Engineer: The target is 3-hydroxyacyl-[acyl-carrier-protein] dehydratase FabZ: MQYNSNEIMDIIPHRYPFLLVDKIVEIEEGHYAKGIKNISISDAVFQGHFPDNHVYPGVLIVETMAQVGAVAILSTEDNKGKTAYFTSIKSARFLKMVKPGDTLEITSTLKSQKLNIGFASCEAYVEGELVCKAEISFAIGE

The starting minibinder is: SDDALMVPRLVLLKLAKKMQAAKDGGEYFDVDIEVDVEEVKAMSPEERREIYDELMRYIYYGYVR

Folding the sequences together gives this model.
């Protein structure tokens, strides 16, 4: 285990209710991170998404991927104290619905950095099955 | 920074609108969403609040305008 939720708050600016990643379980600083997000029926999203068919919003899966990626970017000495702006989604694929009781295992792999723009390939799994993948980018700045 | 949080809110709202517009049950989206940080920094407090409120409606109630 690399970072608990309090340690993540020391790395990225996200806070309740949009700090989504529960913990970081693997990290290669500047290259890769693996995070965990547990999906609970008590999550406020299930008040209305959807009353007769509880499905975790796909946009929040992608946001969680971005938070995992931001931890990987901002954990390096070179980027400590900087901001990683999640600025783009090039592709997103939602392969299976995510429901209460699921645990998301998310990997965000930094593929390249060009000037102040980082590119990440992200995947999310539930019980070993791929449920989401996305290609995203960050603008890294002061 | 407020801008670090506002940029992803706008990205996610744009994604939400594309997902809501899709009729096929949403297995694959070829999206090309990009947000300019400087445009977000230039937004008024009212524009920022509208983006936040719209995203919250989608997240909690499944609807965007």
């Amino acid at each position: 285990m690399q970072y608990n939720s309090n340690e993540i708050m020391d790395i990225i600016p996200h806070r309740y209710p949009f700090l989504l990643v529960d913990k970081i379980v693997e990290i290669e600083e500047g290259h890769y991170a693996k995070g965990i997000k547990n999906i609970s029926i008590s999550d406020a999203v299930f008040q209305g998404h959807f009353p007769d068919n509880h499905v975790y919003p796909g946009v929040l899966i992608v946001e969680t991927m971005a938070q995992v990626g931001a931890v990987a970017i901002l954990s390096t000495e070179d980027n400590k104290g900087k901001t990683a702006y999640f600025t783009s989604i090039k592709s997103a694929r939602f392969l299976k619905m995510v429901k209460p009781g699921d645990t998301l295992e998310i990997t965000s792999t930094l593929k390249s950095q060009k000037l102040n723009i980082g590119f990440a390939s992200c995947e999310a799994y539930v019980e070993g099955e791929l449920v989401c993948k996305a290609e995203i980018s960050f603008a890294i700045g002061e | 920074s407020d801008d670090a949080l506002m940029v992803p809110r706008l990205v996610l709202l744009k994604l939400a609108k594309k997902m809501q517009a899709a009729k096929d049950g949403g297995e694959y989206f070829d999206v090309d969403i990009e947000v300019d940080v400087e445009e977000v920094k230039a937004m008024s407090p009212e524009e920022r609040r509208e983006i936040y409120d719209e995203l919250m409606r989608y997240i909690y109630y499944g609807y965007v305008r």

Analyst: All the structures and binding outcomes here are computed predictions rather than measurements.

Engineer: What happens with A4S and V37T in the binder?

Analyst: That mutant is expected to be a weaker binder, so the starting design stays. In helix 1, S4 touches the target's Y85 as alanine does, but T37 in helix 2 loses valine's contact with that ring. The binder's 27–29 loop also loses backbone hydrogen bonds to target A92 and F94. A less hydrophobic surface against Y85 may be the cost.

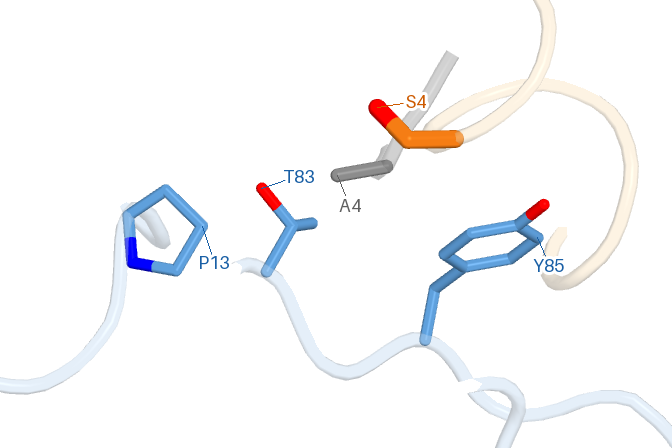
A4S beside target P13, T83 and Y85, with the old side chain gray, the new one orange and target residues blue. Throughout, dashed lines are the polar contacts of just the one model drawn; the description keeps to bonds found in a majority of the models.

Engineer: And A4E with P8L?

Analyst: The pair is predicted to impair binding and is dropped. E4 reaches target P13 and T83 as well as Y85, but L8, a turn along helix 1, only grazes target F86, where proline sits snugly. Binder L5 also leaves target H14. The extra reach at position 4 apparently doesn't make up for these losses.

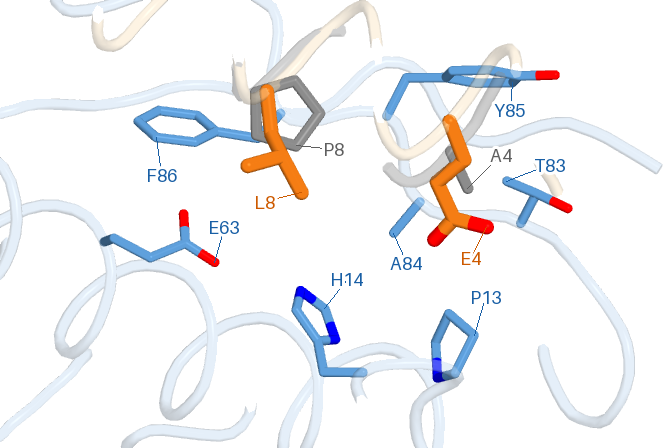
A4E and P8L near target P13, H14, E63, T83, Y85 and F86.

Engineer: How about I33A, Y58V and Y60F?

Analyst: They are strongly disfavored by the calculation. A33 keeps the strand's backbone bond to target I89, and F60 keeps tyrosine's contacts with target A44, V45 and G48. V58 in helix 3, however, no longer reaches target V59. Shortening residues 33 and 58 may remove hydrophobic support, though neither change is tested alone.

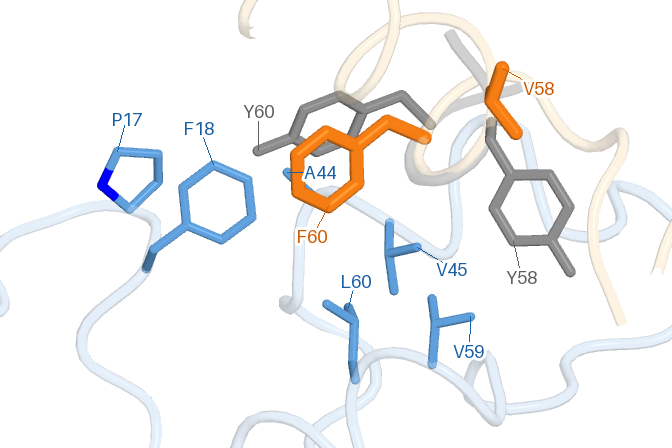
Y60F and Y58V with target F18, A44, V45, V59 and L60.

Engineer: What do P8R and Y28D do?

Analyst: This mutant is expected to be a stronger binder and becomes the best design so far. R8 keeps proline's contact with target F86 while adding a hydrogen bond to target H14 and a salt bridge to target E63. In the loop, D28 gives up tyrosine's contact with target R93, and the neighboring backbone bonds go too. Arginine's long reach and positive charge plausibly suit this polar patch, but the two mutations share the credit.

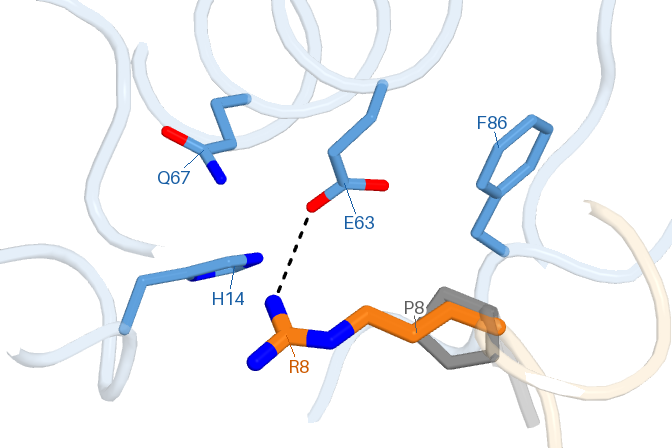
P8R among target H14, E63, Q67 and F86.

Engineer: Building on that, what about L15R and D32T?

Analyst: They are predicted to impair binding severely, and the binder has no reliable placement, so the new contacts are unknown. Before the change, L15 in helix 1 nestles against target V59, V62 and I89, while loop residue D32 makes backbone bonds to target I89 and K90. Forcing a charge into leucine's hydrophobic pocket is a likely cause.

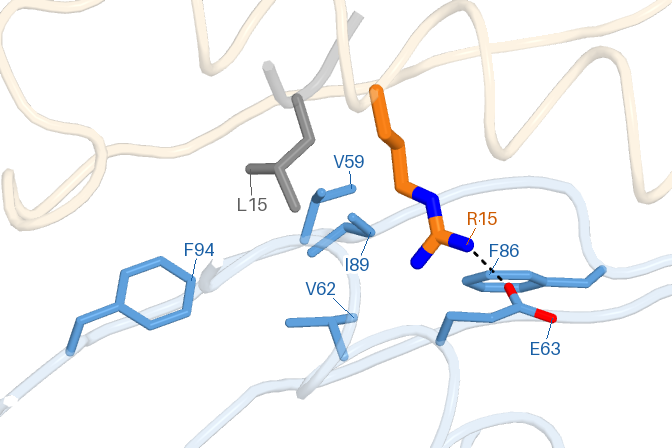
L15R with target V59, V62, E63, F86, I89 and F94.

Engineer: V31Y with Y61K?

Analyst: The calculation disfavors it. In the loop, Y31 makes a backbone bond to target S91 and still touches A92, but loses valine's packing on target I89. Position 61 hardly meets the target either way, though binder Y60 next door loses its bond to target G48. A compact side chain may fit better beside I89.

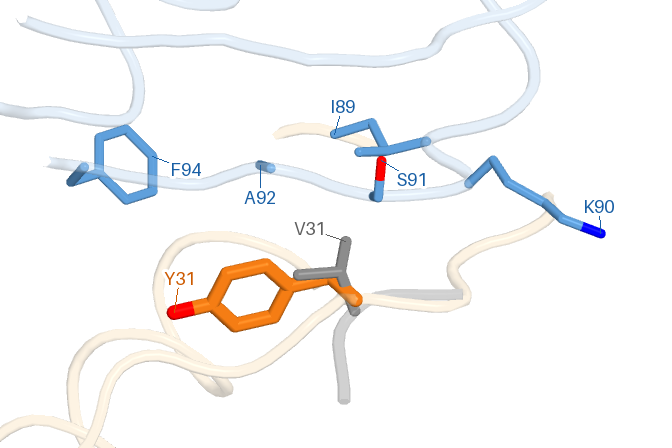
V31Y alongside target I89, K90, S91, A92 and F94.

Engineer: What comes of K41Y and Y60R?

Analyst: A much weaker binder is expected. Position 41 in helix 2 merely goes from brushing target Y85 to having no steady contact. In helix 3, R60 trades tyrosine's packing on target A44 and V45, and its backbone bond to G48, for a hydrogen bond involving Q47. Those small nonpolar residues probably suit a ring better than a flexible, charged chain.

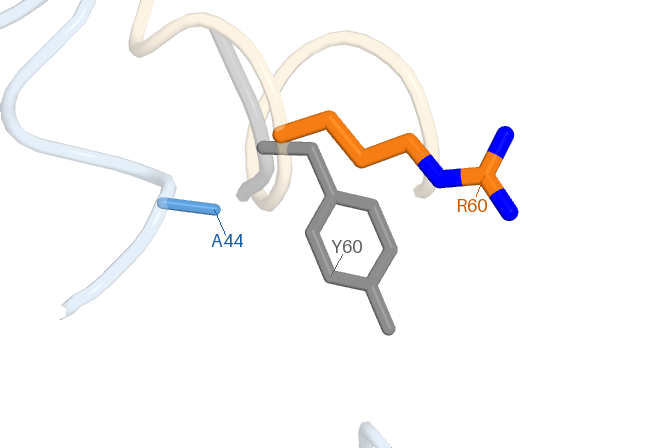
Y60R near target A44, with the old binder laid onto the new pose.

Engineer: And A16M plus V35N?

Analyst: Binding is predicted to be greatly impaired. M16 in helix 1 only skims target V59, as alanine does. N35 loses the backbone hydrogen bond that pairs the binder's strand with target T87. Valine favors an extended strand far more than asparagine does, so the mutation may loosen that pairing.

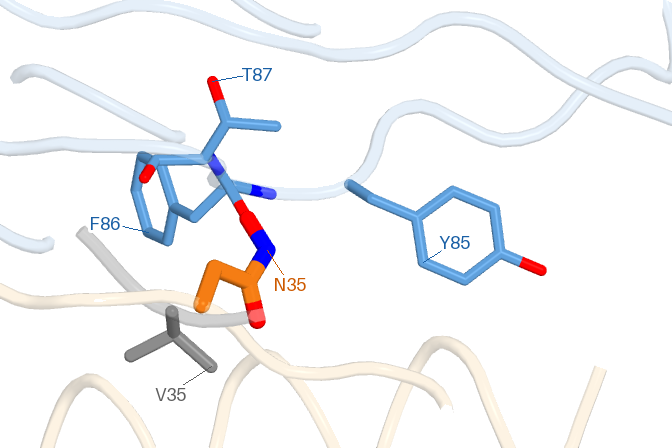
V35N next to target Y85, F86 and T87.

Engineer: How do V11A, F29Y and M56R fare together?

Analyst: They are heavily disfavored by the calculation. V11 in helix 1 rests on target F86, T87 and I89, and alanine makes only faint contact there. R56 in helix 3 gives up methionine's contact with target F18. Y29 gains a contact with target F94, but the two hydrophobic losses seem to outweigh it.

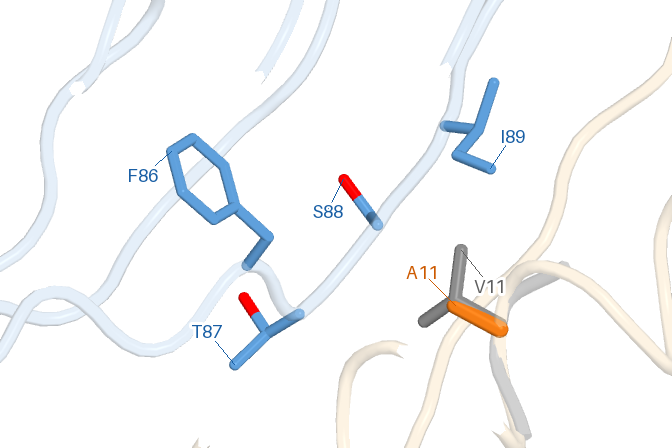
V11A facing target F86, T87, S88 and I89.

Engineer: What about A4W, R8S and E34D?

Analyst: The combination is predicted to improve binding and becomes the best design so far. Where alanine touches only target Y85, W4 spreads over P13, H14, T83 and Y85. S8 gives up arginine's hydrogen bond and salt bridge, but it and binder L5 and L12 now meet target F18, which binder M56 leaves. D34 loosens its contact with target S88, while binder I33 gains a hydrogen bond there. Tryptophan's broad face and the rearranged packing may explain the gain, though no mutation is isolated.

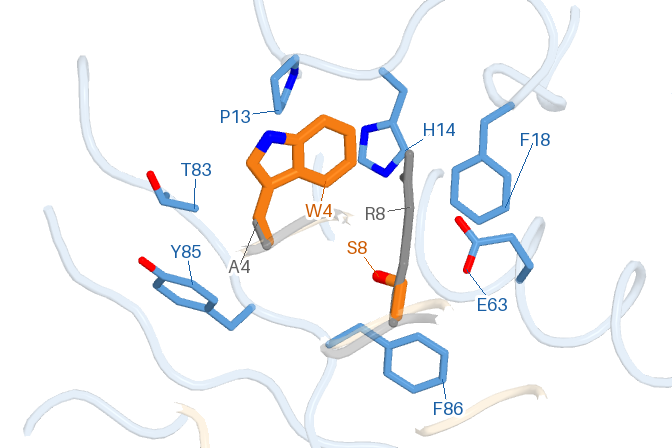
R8S and A4W with target P13, H14, F18, E63, T83, Y85 and F86.

Engineer: From there, D3R and V7F?

Analyst: That mutant is expected to be a far weaker binder. R3 stays at the fringe of target Y85, and F7 touches target Y85 and T87 just as valine does. Yet binder S8 and L12 leave target F18, and binder I33 loses its bond to target S88. The bulkier ring may nudge helix 1 out of place.

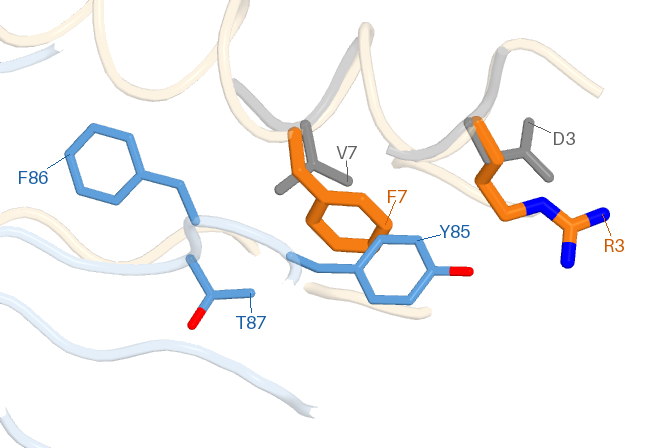
V7F and D3R beside target Y85, F86 and T87.

Engineer: What if it's D3E and L5D?

Analyst: The calculation strongly disfavors that pair. E3 remains marginal at target Y85. D5 loses leucine's contact with target F18, and binder S8 and L12 come away from that ring too. A short, charged side chain is probably a poor partner for phenylalanine.

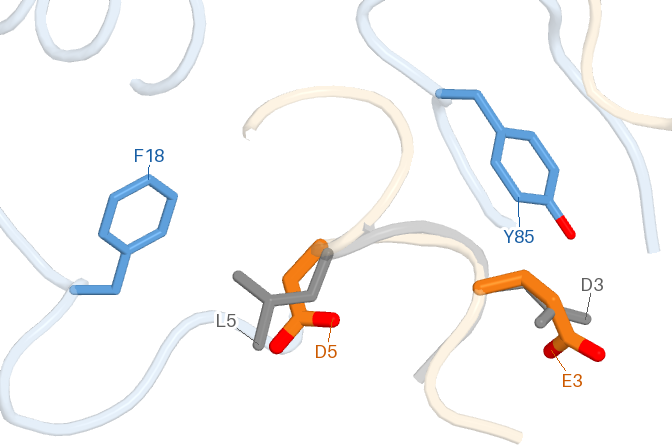
D3E and L5D with target F18 and Y85.

Engineer: S8F and V11Y?

Analyst: They are predicted to impair binding badly, and no trustworthy pose emerges. In the best design so far, S8 lies against target F18, and V11 against target F86, T87 and I89. Two rigid rings on this face of helix 1 may overcrowd it, but there are no dependable contacts to confirm that.

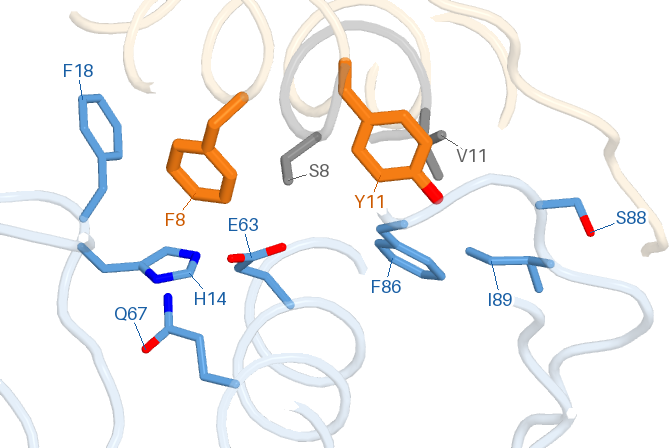
V11Y and S8F near target H14, F18, E63, F86 and I89.

Engineer: What does W4A do alongside L15I?

Analyst: It gives what is expected to be a weaker binder. A4 keeps only target Y85 from tryptophan's patch. I15 holds target V59 and I89 but misses V62, perhaps because it branches closer to the backbone. Both sites lose coverage, so either could be responsible.

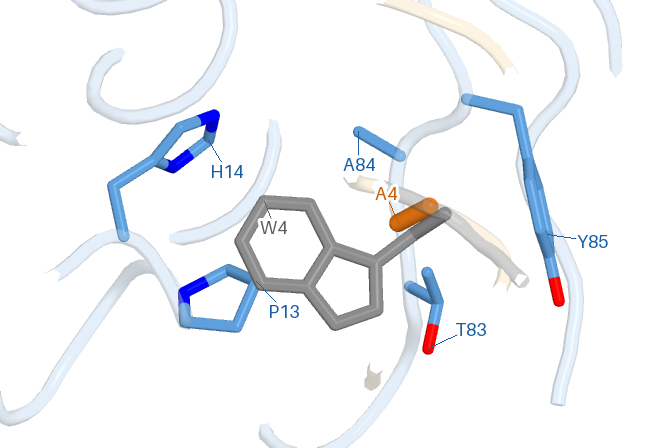
W4A with target P13, H14, T83, A84 and Y85.

Engineer: And L12A with A16Q?

Analyst: This mutant is strongly disfavored by the calculation. L12 in helix 1 spans target F18, V59 and E63, whereas alanine just brushes V59. Q16 gains contact with target V59, but binder Y58 loses it. Removing leucine likely leaves a gap that a polar side chain one turn away cannot fill.

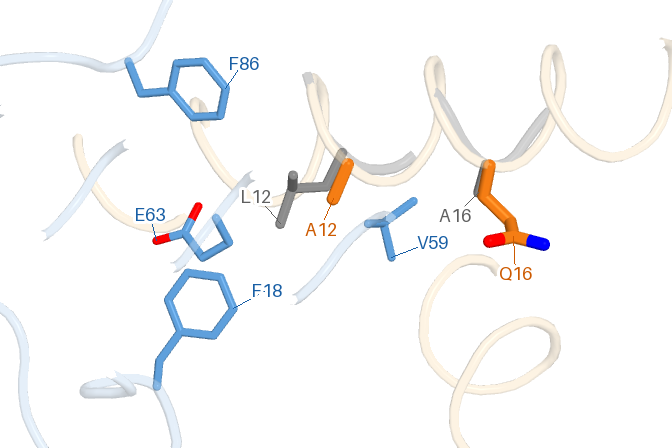
L12A and A16Q near target F18, V59, E63 and F86.

Engineer: How about W4Y and L15N?

Analyst: The prediction is a large loss of binding, with a shifted pose. Y4 keeps target T83 and Y85 and reaches G141, but leaves P13 and H14. N15 retains only target I89, and helix 1 withdraws from target F18. A polar amide seems ill-suited to leucine's pocket, so tyrosine cannot be judged separately.

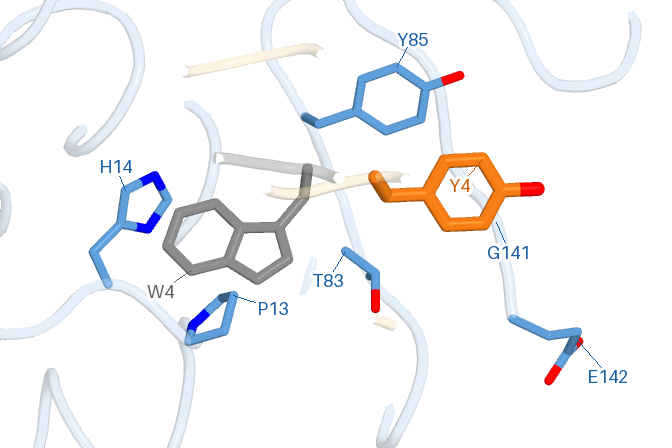
W4Y with target P13, H14, T83, Y85, G141 and E142.

Engineer: W4K together with Y60R?

Analyst: A much weaker binder is expected. K4 touches target Y85 and G141 and hydrogen-bonds to the backbone of E142, abandoning P13, H14 and T83. R60 again exchanges its contacts with target A44, V45 and G48 for a bond involving Q47. The new polar bonds appear to be poor compensation for two aromatic surfaces.

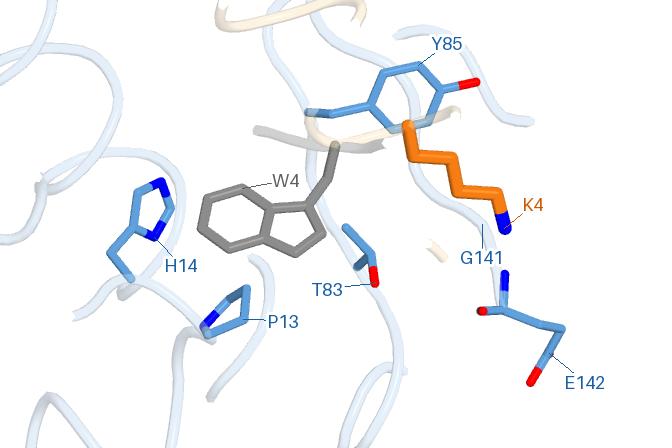
W4K with target P13, H14, T83, Y85, G141 and E142.

Engineer: What about G25Q and F29L?

Analyst: The calculation favors this mutant, and it becomes the best design so far. Loop residue L29 settles against target F94, where phenylalanine has no steady contact in the preceding design. Position 25 stays off the target, though glutamine may steady the end of helix 1 better than glycine. Either could help. The earlier Y29 also reaches F94 in a heavily disfavored mutant, so that contact alone guarantees nothing.

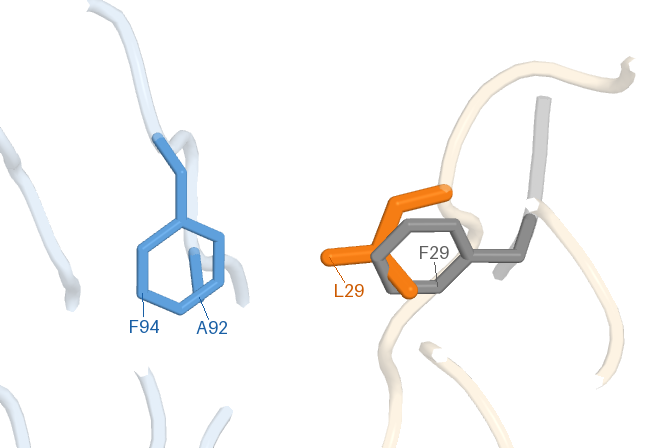
F29L beside target A92 and F94.

Engineer: Which design comes out best overall?

Analyst: That one, carrying A4W, P8S, G25Q, Y28D, F29L and E34D relative to the start. It is expected to be a far stronger binder, and its modelled interface is confident. Its sequence is: SDDWLMVSRLVLLKLAKKMQAAKDQGEDLDVDIDVDVEEVKAMSPEERREIYDELMRYIYYGYVR

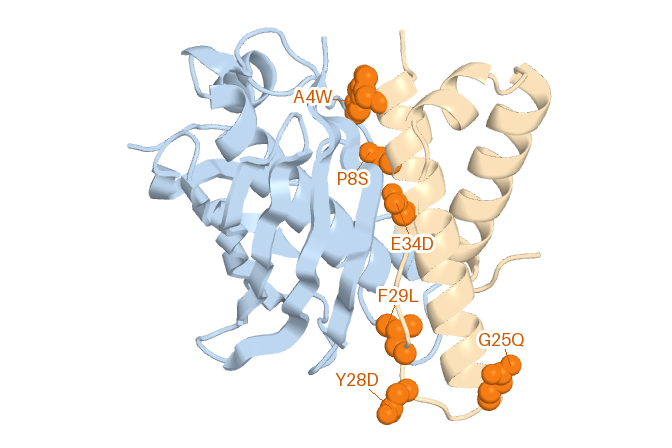
The whole final complex, with the target pale blue, the binder pale orange and side chains that differ from the start as orange spheres.

Engineer: So what does this target want from a binder?

Analyst: The predictions favor a closely fitted hydrophobic face on helix 1. That means a broad tryptophan at position 4 over target P13, H14, T83 and Y85, compact valines at 7 and 11 along the target's Y85–I89 strand, and leucines at 12 and 15 against target V59, with L15 also reaching V62 and I89. Position 8 appears in favored mutants as arginine or serine, so its salt bridge is optional.

They also favor keeping the binder's I33 and V35 paired with target I89 and T87, and D32 opposite target K90. Nonpolar binder residues cover the surroundings: M19 and L29 on target F94, V31 on I89 and V37 on Y85. Helix 3 supplies Y52 and M56 for target F18, Y58 for V59, I59 for V45 and L60, and the Y60 ring for A44 and V45.

The calculation disfavors mutants with charged or polar replacements at binder positions 5, 15, 35, 56 or 60, rings at 7, 8, 11 or 31, or alanine at 11 or 12. Because every mutant combines changes, these preferences for individual positions remain inferences.